The binder, a 68-residue minibinder with two helices, covers a surface of strands and loops on a collagen-like protein from Streptomycetaceae. This surface is rich in arginine, with acidic side chains and a few hydrophobic spots in between.

Target sequence: MAMRGTPARRAAVVGGPLVGVLREVDRRSRSTTRVRGPVAQPVEGREGPPGPQGPPGPPATRTAAAVVETGADGSVRWDFAEAFAAPPVVGALLVTPGGGQLLTATLEEVTAAYAVVRVWRHKGGRSYAADPGQAVHLTATAAS

Starting binder sequence: SRKAKYKAKIAQLEKILKRLKAMLKDLEREAKKDSGDDLKDTKDEIKKTKGYIKDTEKEIKRLKKKIQ

Here is the predicted structure of the unmutated complex.
Amino acid sequence: MAMRGTPARRAAVVGGPLVGVLREVDRRSRSTTRVRGPVAQPVEGREGPPGPQGPPGPPATRTAAAVVETGADGSVRWDFAEAFAAPPVVGALLVTPGGGQLLTATLEEVTAAYAVVRVWRHKGGRSYAADPGQAVHLTATAAS
Amino acid sequence: SRKAKYKAKIAQLEKILKRLKAMLKDLEREAKKDSGDDLKDTKDEIKKTKGYIKDTEKEIKRLKKKIQ
């Protein structure tokens, strides 16, 4: 197993000295053995200096967010402050106004630099462009 | 720059205007088939769409004056 640790847990290890360990630890591993007079415990020989810091973690996934209102044709264009390396995954959620209006959003276009969303309102089995001023909550997440 | 931002806004409004005009043509076609409450709804949408067209044309004209 690549990861060992100590338990990491280490739980908080709490205590002053111990433990954890570890337990045992160990069963056989290594520690064990001929030098086994009464075990102080485990907890092991004590701490050396902290080990070197591990490698940096993977780069964080870039995420952007905005609230943008529809224009006169019921669409939203969101230009990202900085382009993604490839078209991101875009999500859109609507704040539904009172009065029982059914609204939906569709992605019309997503590029590395911008996204376009159309908002529709539905009445009587028909779909119309949403009125201007409809807020759309938008997220864009880099495609990893 | 400020002029580049105005030109980009004008281009966006011209795309919106083109869509509004297409929407108006579709609504006027639908009105010929509608009756009763459906016709009332379609007429309301036509009125709104005509207003949005007028407002959009006005805003395009205003922005074009700012970059002359």
């Amino acid at each position: 197993m690549a990861m060992r640790g100590t338990p990491a847990r280490r739980a908080a290890v709490v205590g002053g000295p111990l433990v954890g360990v570890l337990r045992e630890v160990d069963r056989r591993s290594r520690s064990t053995t001929r030098v086994r007079g009464p075990v102080a415990q485990p907890v092991e020989g004590r701490e050396g200096p902290p080990g070197p810091q591990g490698p940096p973690g993977p780069p964080a996934t870039r995420t952007a967010a905005a609230v943008v209102e529809t224009g006169a044709d019921g669409s939203v264009r969101w230009d990202f402050a900085e382009a993604f390396a490839a078209p991101p995954v875009v999500g859109a959620l609507l704040v539904t106004p009172g009065g029982g209006q059914l609204l939906t959003a569709t992605l019309e276009e997503v590029t590395a630099a911008y996204a376009v969303v159309r908002v529709w309102r539905h009445k009587g089995g028909r779909s119309y462009a949403a009125d201007p001023g409809q807020a759309v909550h938008l997220t864009a997440t880099a495609a990893s | 720059s400020r002029k580049a931002k105005y030109k980009a806004k004008i281009a966006q409004l011209e795309k919106i205007l083109k869509r509004l005009k297409a929407m108006l043509k579709d609504l006027e076609r639908e009105a010929k088939k509608d009756s009763g409450d459906d016709l009332k709804d379609t007429k309301d949408e036509i009125k709104k769409t005509k207003g949005y067209i007028k407002d959009t044309e006005k805003e395009i004209k205003r922005l074009k004056k700012k970059i002359q």

All structures and binding outcomes here come from computation, and none has been measured. Each trial mutates the binder and is compared with the current lead, initially the starting design.

## Trial 1

Ile16Val and Arg19Thr alter helix 1. Both original residues pack on target Asp73, and Arg19 also lies against target Arg118 and forms salt bridges with Asp73 and Glu108. Predicted binding is reduced. Both replacements still touch Asp73, but neutral threonine cannot keep the bridges, which probably explains the loss.

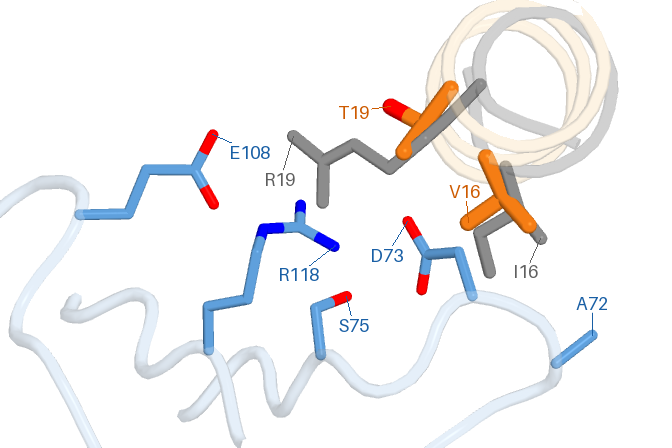
Arg19Thr and Ile16Val near target Asp73, Glu108 and Arg118, with old side chains gray, new ones orange and target residues blue. In every panel, a dashed line is a polar contact in that particular model; only those that persist from model to model count as bonds in the text.

## Trial 2

Ile16His and Leu20His replace two residues resting on target Asp73, with Leu20 also covering Ala72. The modelled interface is far less stable. No reliable placement emerges for the binder, perhaps because polar rings fit poorly where aliphatic side chains meet this loop.

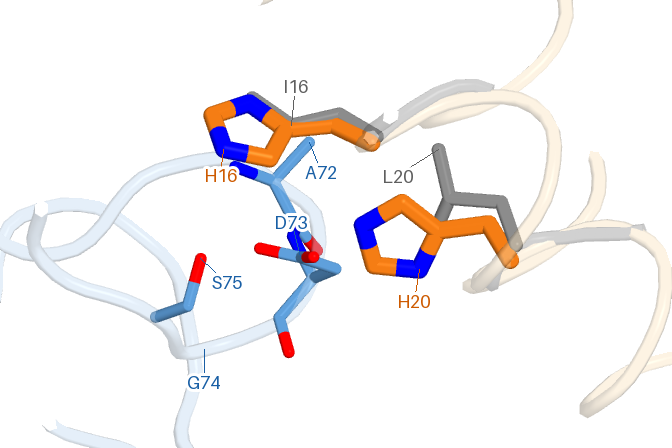
Ile16His and Leu20His, superimposed on the earlier pose, by target Ala72 and Asp73.

## Trial 3

Gln12Trp changes a helix 1 residue that packs on target Arg77. With it applied, predicted binding is enhanced. Tryptophan keeps that contact and reaches target Val116, probably because its broad ring can cover both an arginine and a hydrophobic neighbor. This variant becomes the current lead.

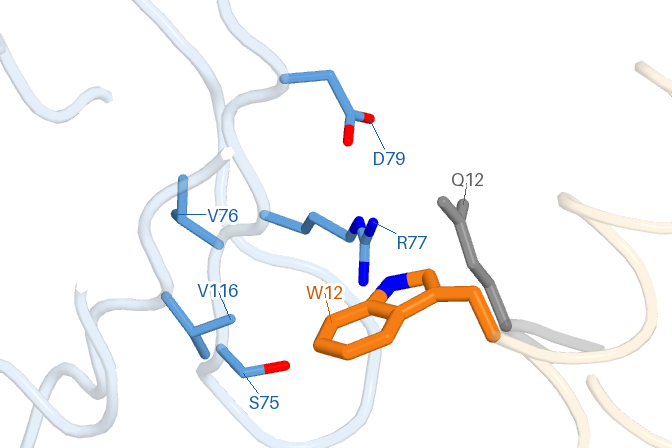
Gln12Trp beside target Arg77 and Val116.

## Trial 4

Leu20Ile comes with Glu45Asp. Leu20 sits on target Ala72 and Asp73, while Glu45, in helix 2, pairs with target Arg121 and packs on Tyr128. The mutations greatly destabilize the modelled complex, leaving its arrangement uncertain. Both preserve chemistry, so altered branching or shorter reach may be responsible.

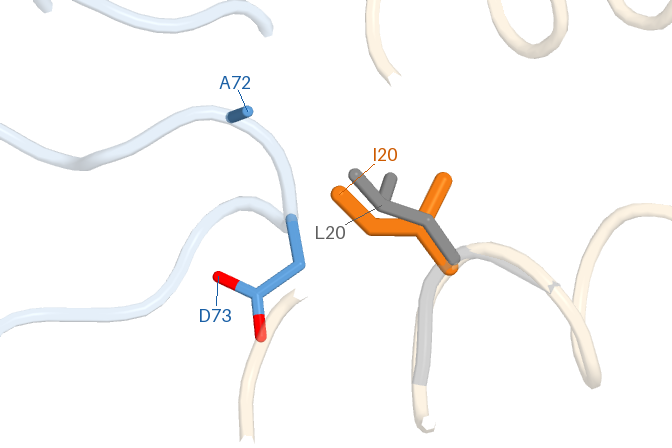
Leu20Ile, superimposed on the earlier pose, by target Ala72 and Asp73.

## Trial 5

Lys15Arg changes a residue grazing target Glu108 and Glu109, and Glu45His replaces the partner of target Arg121 and Tyr128. This variant is predicted to be a much weaker binder, with no dependable pose. Losing the negative charge facing Arg121 is a plausible cause, though Arg15 may contribute.

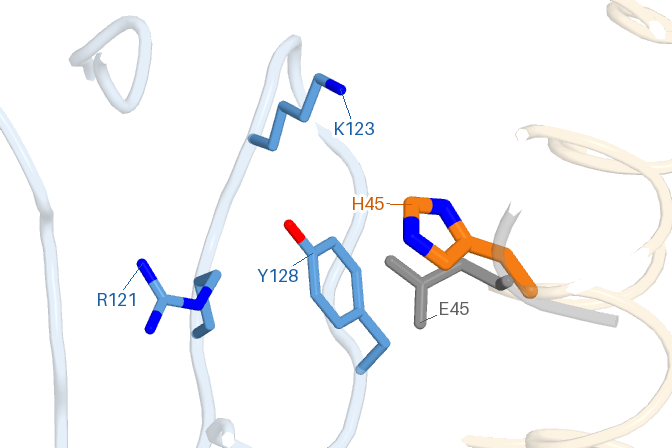
Glu45His near target Arg121, Lys123 and Tyr128.

## Trial 6

Asp38Ala and Asp41Val remove helix 2 acids that form salt bridges with target Arg126 and Lys123, respectively. Predicted affinity declines. Ala38 makes no lasting contact, Val41 only brushes target Lys123 and Tyr128, and binder Leu27 loses its packing on Tyr128. This basic patch appears to prefer acidic partners.

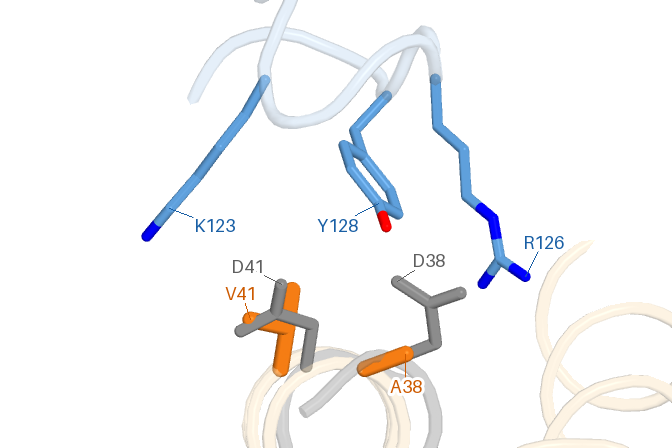
Asp41Val and Asp38Ala near target Lys123, Arg126 and Tyr128.

## Trial 7

Asp41Phe alone replaces the acid paired with target Lys123. Computed binding is sharply reduced. The ring packs on target Lys123 and Tyr128, but the salt bridge goes, along with binder Asp38's packing on target Arg126, Thr42's hydrogen bond to it, and Glu45's packing on Tyr128. Its bulk probably displaces these neighbors.

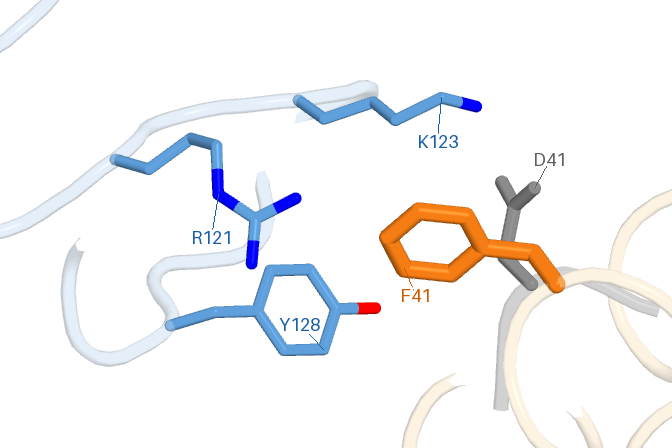
Asp41Phe beside target Lys123 and Tyr128.

## Trial 8

Ile16Val, at the contact with target Asp73, is paired with Glu30Asn, which replaces a salt-bridge partner of target Arg126. The predicted interface is more stable. Val16 still packs on Asp73, Asn30 scarcely reaches Arg126, and binder Asp38 stops packing there. These contacts do not explain the gain, and neither mutation can be credited alone. Both enter the current lead.

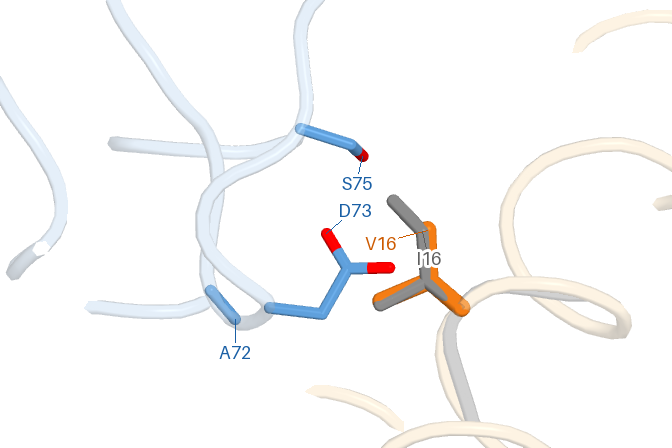
Ile16Val by target Ala72 and Asp73, with the old binder superimposed on the new pose.

## Trial 9

Lys48Gln and Tyr52Asp alter helix 2. Lys48 bridges to target Asp131 while sitting near the like-charged Arg121, and Tyr52 packs on target Ala72 and Pro132. With both applied, predicted binding is greatly reduced and the pose becomes unreliable. Removing a positive charge and adding a negative one may be unfavorable near target Asp73 and Asp131.

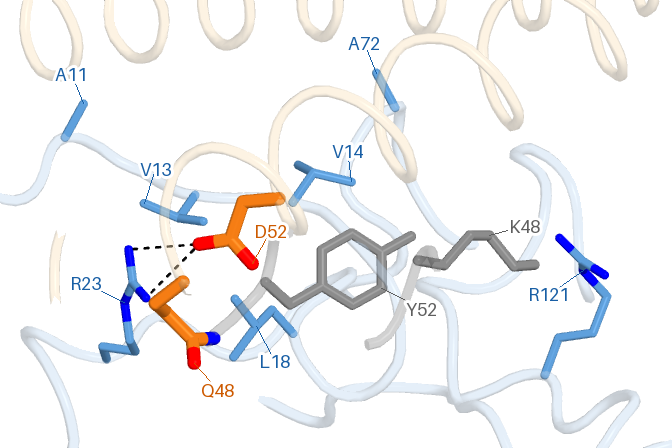
Tyr52Asp and Lys48Gln, with target residues including Ala72 and Arg121.

## Trial 10

Asp55Ala changes a helix 2 residue with no consistent target contact. It leaves the predicted stability of the complex about the same. The pose shifts, but alanine finds no steady partner either. The current lead keeps Asp55.

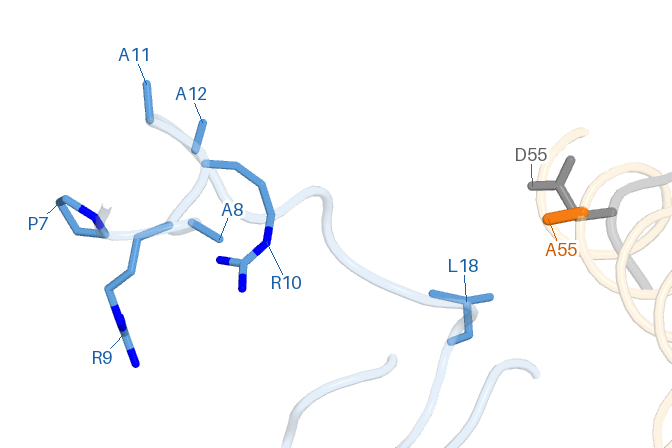
Asp55Ala with target Arg9, Arg10 and Ala11.

## Trial 11

Lys9Arg changes a residue without a steady target partner, while Leu20Asn replaces the leucine on target Ala72 and Asp73. The variant is predicted to bind far more weakly. Arg9 remains unengaged. Asn20 hydrogen-bonds to the Ala72 backbone and touches Asp73, and binder Trp12 gains target Ser75 and Val76. These additions apparently cannot replace leucine's nonpolar fit.

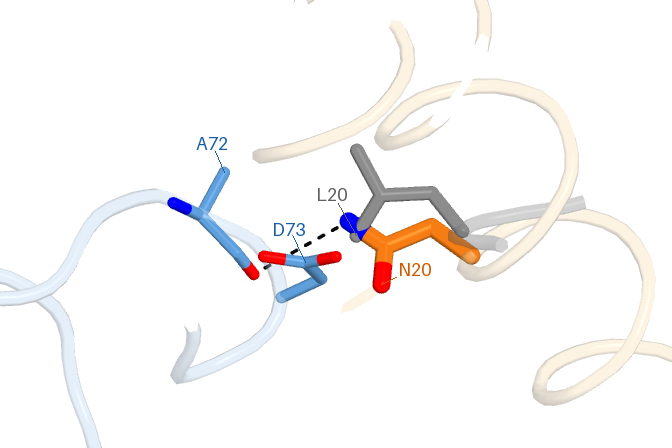
Leu20Asn beside target Ala72 and Asp73.

## Trial 12

Lys47Glu reverses a helix 2 charge that has no regular contact with the target. Predicted affinity holds steady. Glutamate is equally unengaged, which probably explains the indifference, and the current lead keeps Lys47.

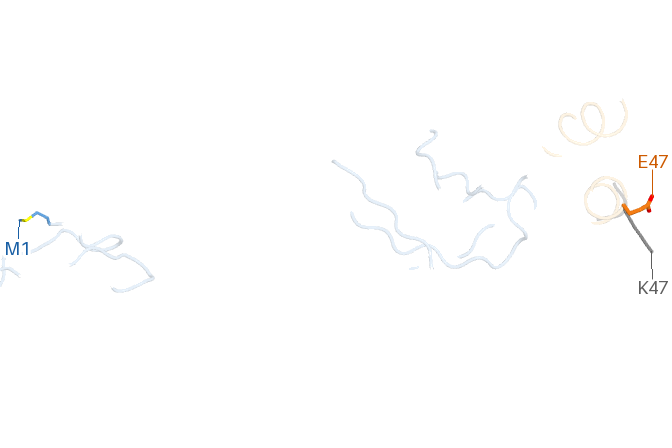
Lys47Glu with target Met1.

## Trial 13

Lys9Pro alters a position with no steady contact, and Asp41Leu replaces the acid bridging to target Lys123. Modelled binding is much reduced. Pro9 stays unengaged, and Leu41 packs on Lys123 without a bridge. The pose shifts: binder Trp12, Met23 and Asn30 gain packing on target Val76, Asp73 and Arg126, respectively, while Thr42 loses its hydrogen bond. Both the missing charge and proline's disruption of helix 1 could contribute.

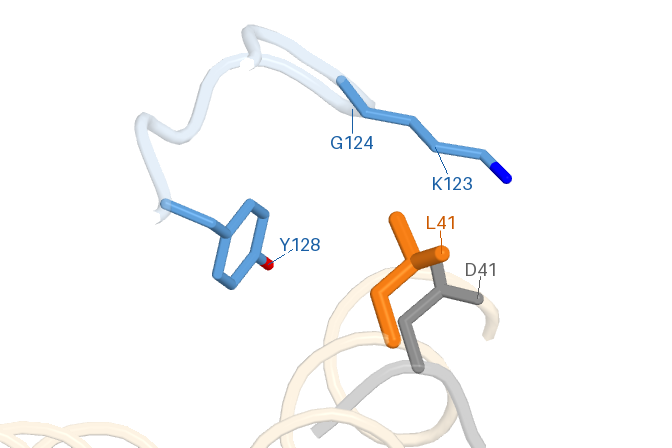
Asp41Leu near target Lys123 and Tyr128.

## Trial 14

Glu59Asp shortens a helix 2 acid that makes no sustained target contact. The modelled interface is about as stable as before. Aspartate also lacks a partner, so length seems unimportant here. The current lead keeps Glu59.

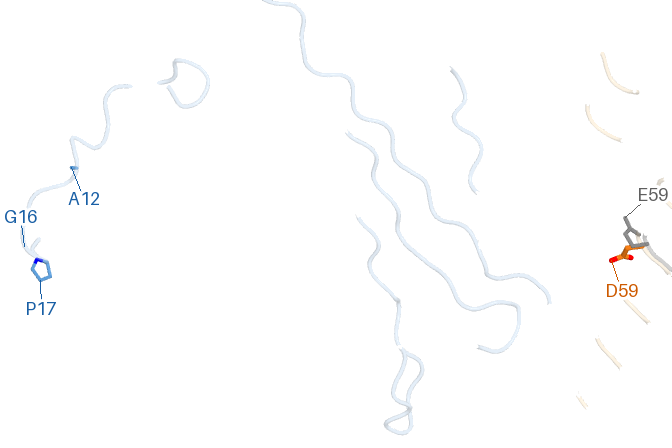
Glu59Asp with target Ala12, Gly16 and Pro17.

## Trial 15

Ala8Lys changes a helix 1 residue with no steady contact, and Tyr52Asn replaces the ring on target Ala72 and Pro132. With both applied, predicted binding is enhanced. Lys8 bridges to target Asp79, though close to the positive Arg77. Asn52 gives up Pro132 but packs on Ala72 and hydrogen-bonds to its backbone. Either new interaction could help, and both mutations join the current lead.

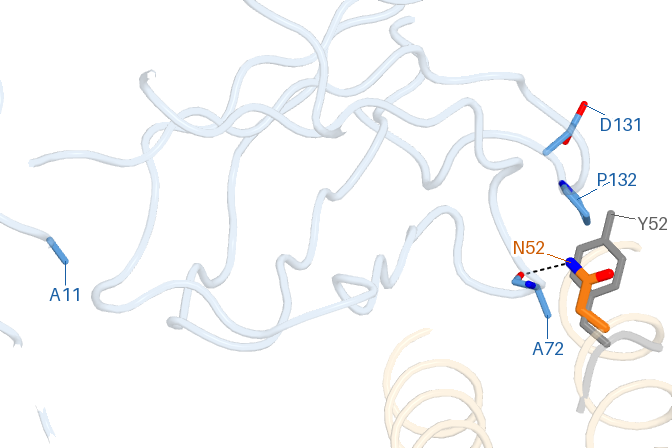
Tyr52Asn near target Ala72, Asp131 and Pro132.

## Trial 16

Leu20Tyr and Asp41Glu enlarge the residue on target Ala72 and Asp73 and the one paired with target Lys123. Together they strongly destabilize the predicted complex, and no trustworthy pose remains. Tyrosine may crowd the loop, or the longer acid may be misaligned; the two effects cannot be separated.

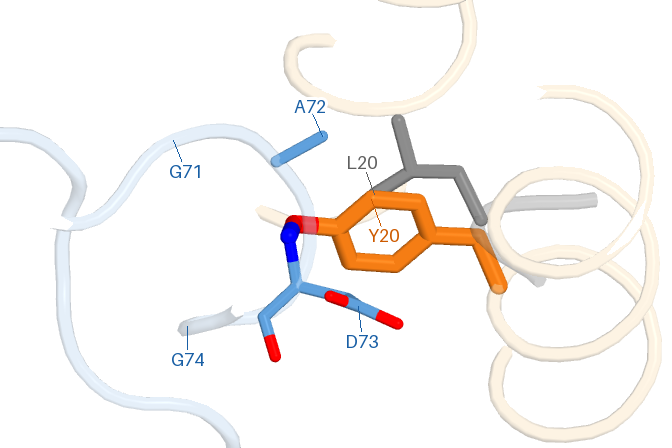
Leu20Tyr beside target Ala72 and Asp73.

## Trial 17

Lys8Ala removes the lysine that bridges to target Asp79 near Arg77. The variant is predicted to be neither clearly stronger nor weaker. Alanine makes no steady contact, so the bridge seems to add little, perhaps being offset by repulsion from Arg77. This points to Tyr52Asn as the main source of the gain in trial 15. The current lead retains Lys8.

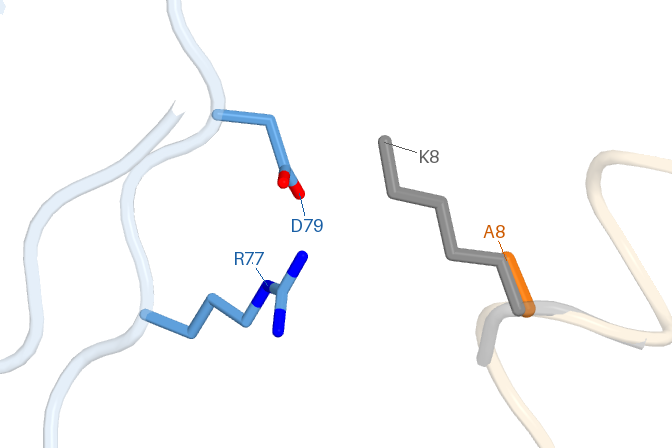
Lys8Ala near target Arg77 and Asp79.

## Trial 18

Asp38Glu lengthens a residue now only skimming target Arg126, and Asn52Asp replaces the amide bonded to the target Ala72 backbone. Predicted affinity declines steeply, and the binder's placement is uncertain. Aspartate lacks asparagine's side-chain hydrogen-bond donor and adds charge near acidic loops. That makes it the likelier cause, consistent with trial 9, although neither trial isolates it.

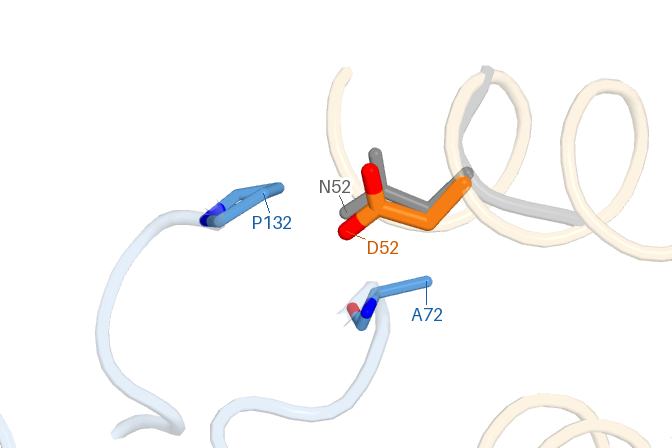
Asn52Asp, superimposed on the earlier pose, by target Ala72 and Pro132.

## Trial 19

Met23Arg and Leu27Met alter helix 1, where Met23 packs on target Ala129 and Leu27 lightly touches target Tyr128. Computed binding is greatly reduced. Arg23 hardly meets Ala129, and Met27 has no steady contact. Lost hydrophobic packing and a new positive charge near target Arg118 are plausible reasons.

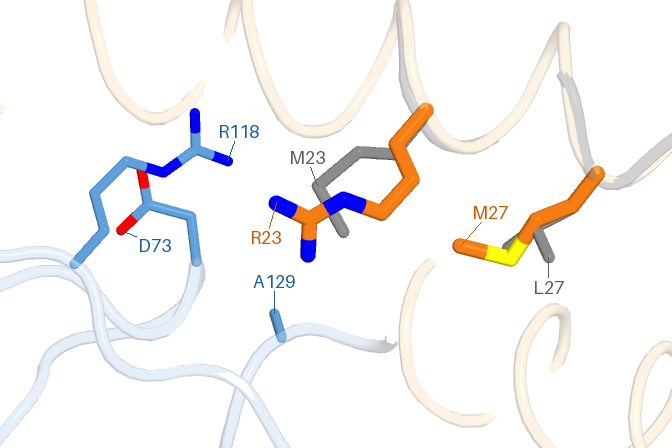
Met23Arg and Leu27Met near target Asp73, Arg118 and Ala129, with the old binder superimposed on the new pose.

## What the target wants

The best design comes from trial 15 and carries Ala8Lys, Gln12Trp, Ile16Val, Glu30Asn and Tyr52Asn. It is predicted to bind far better than the starting design, with a confidently modelled interface.

Final binder sequence: SRKAKYKKKIAWLEKVLKRLKAMLKDLERNAKKDSGDDLKDTKDEIKKTKGNIKDTEKEIKRLKKKIQ

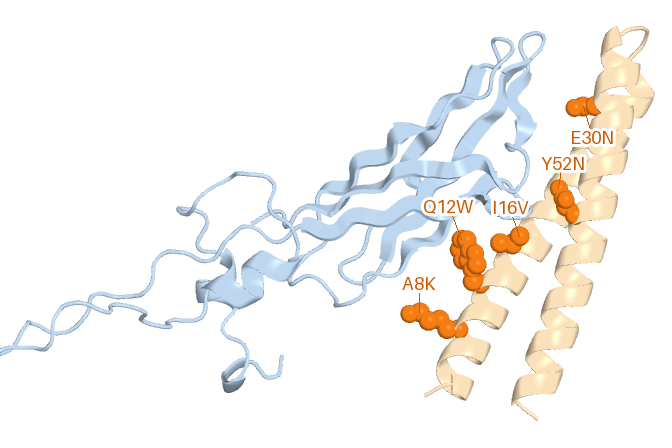
The final complex, with the target pale blue, the binder pale orange and side chains that differ from the start as orange spheres.

On binder helix 1, the predictions favor a large aromatic at position 12 against target Arg77 and Val116, and arginine at 19 to pair with target Asp73 and Glu108. They also favor aliphatic packing: valine or isoleucine at 16 and leucine at 20 on the target's Ala72–Asp73 loop, and methionine at 23 on target Ala129. Every variant replacing Leu20 fares far worse, although each carries a second mutation.

On helix 2, the favored design places Asp41 against target Lys123, Glu45 against Arg121 and Lys48 against Asp131. Binder Thr42 and the loop residue Asp34 hold target Arg126, while a neutral amide at binder position 52 bonds to the target Ala72 backbone.

The predictions argue against hydrophobic replacements for binder Asp41 and, less directly, against aspartate at 52, arginine at 23, and changes to Leu20 or Glu45. The single mutations tried at binder positions 8, 47, 55 and 59 make little predicted difference.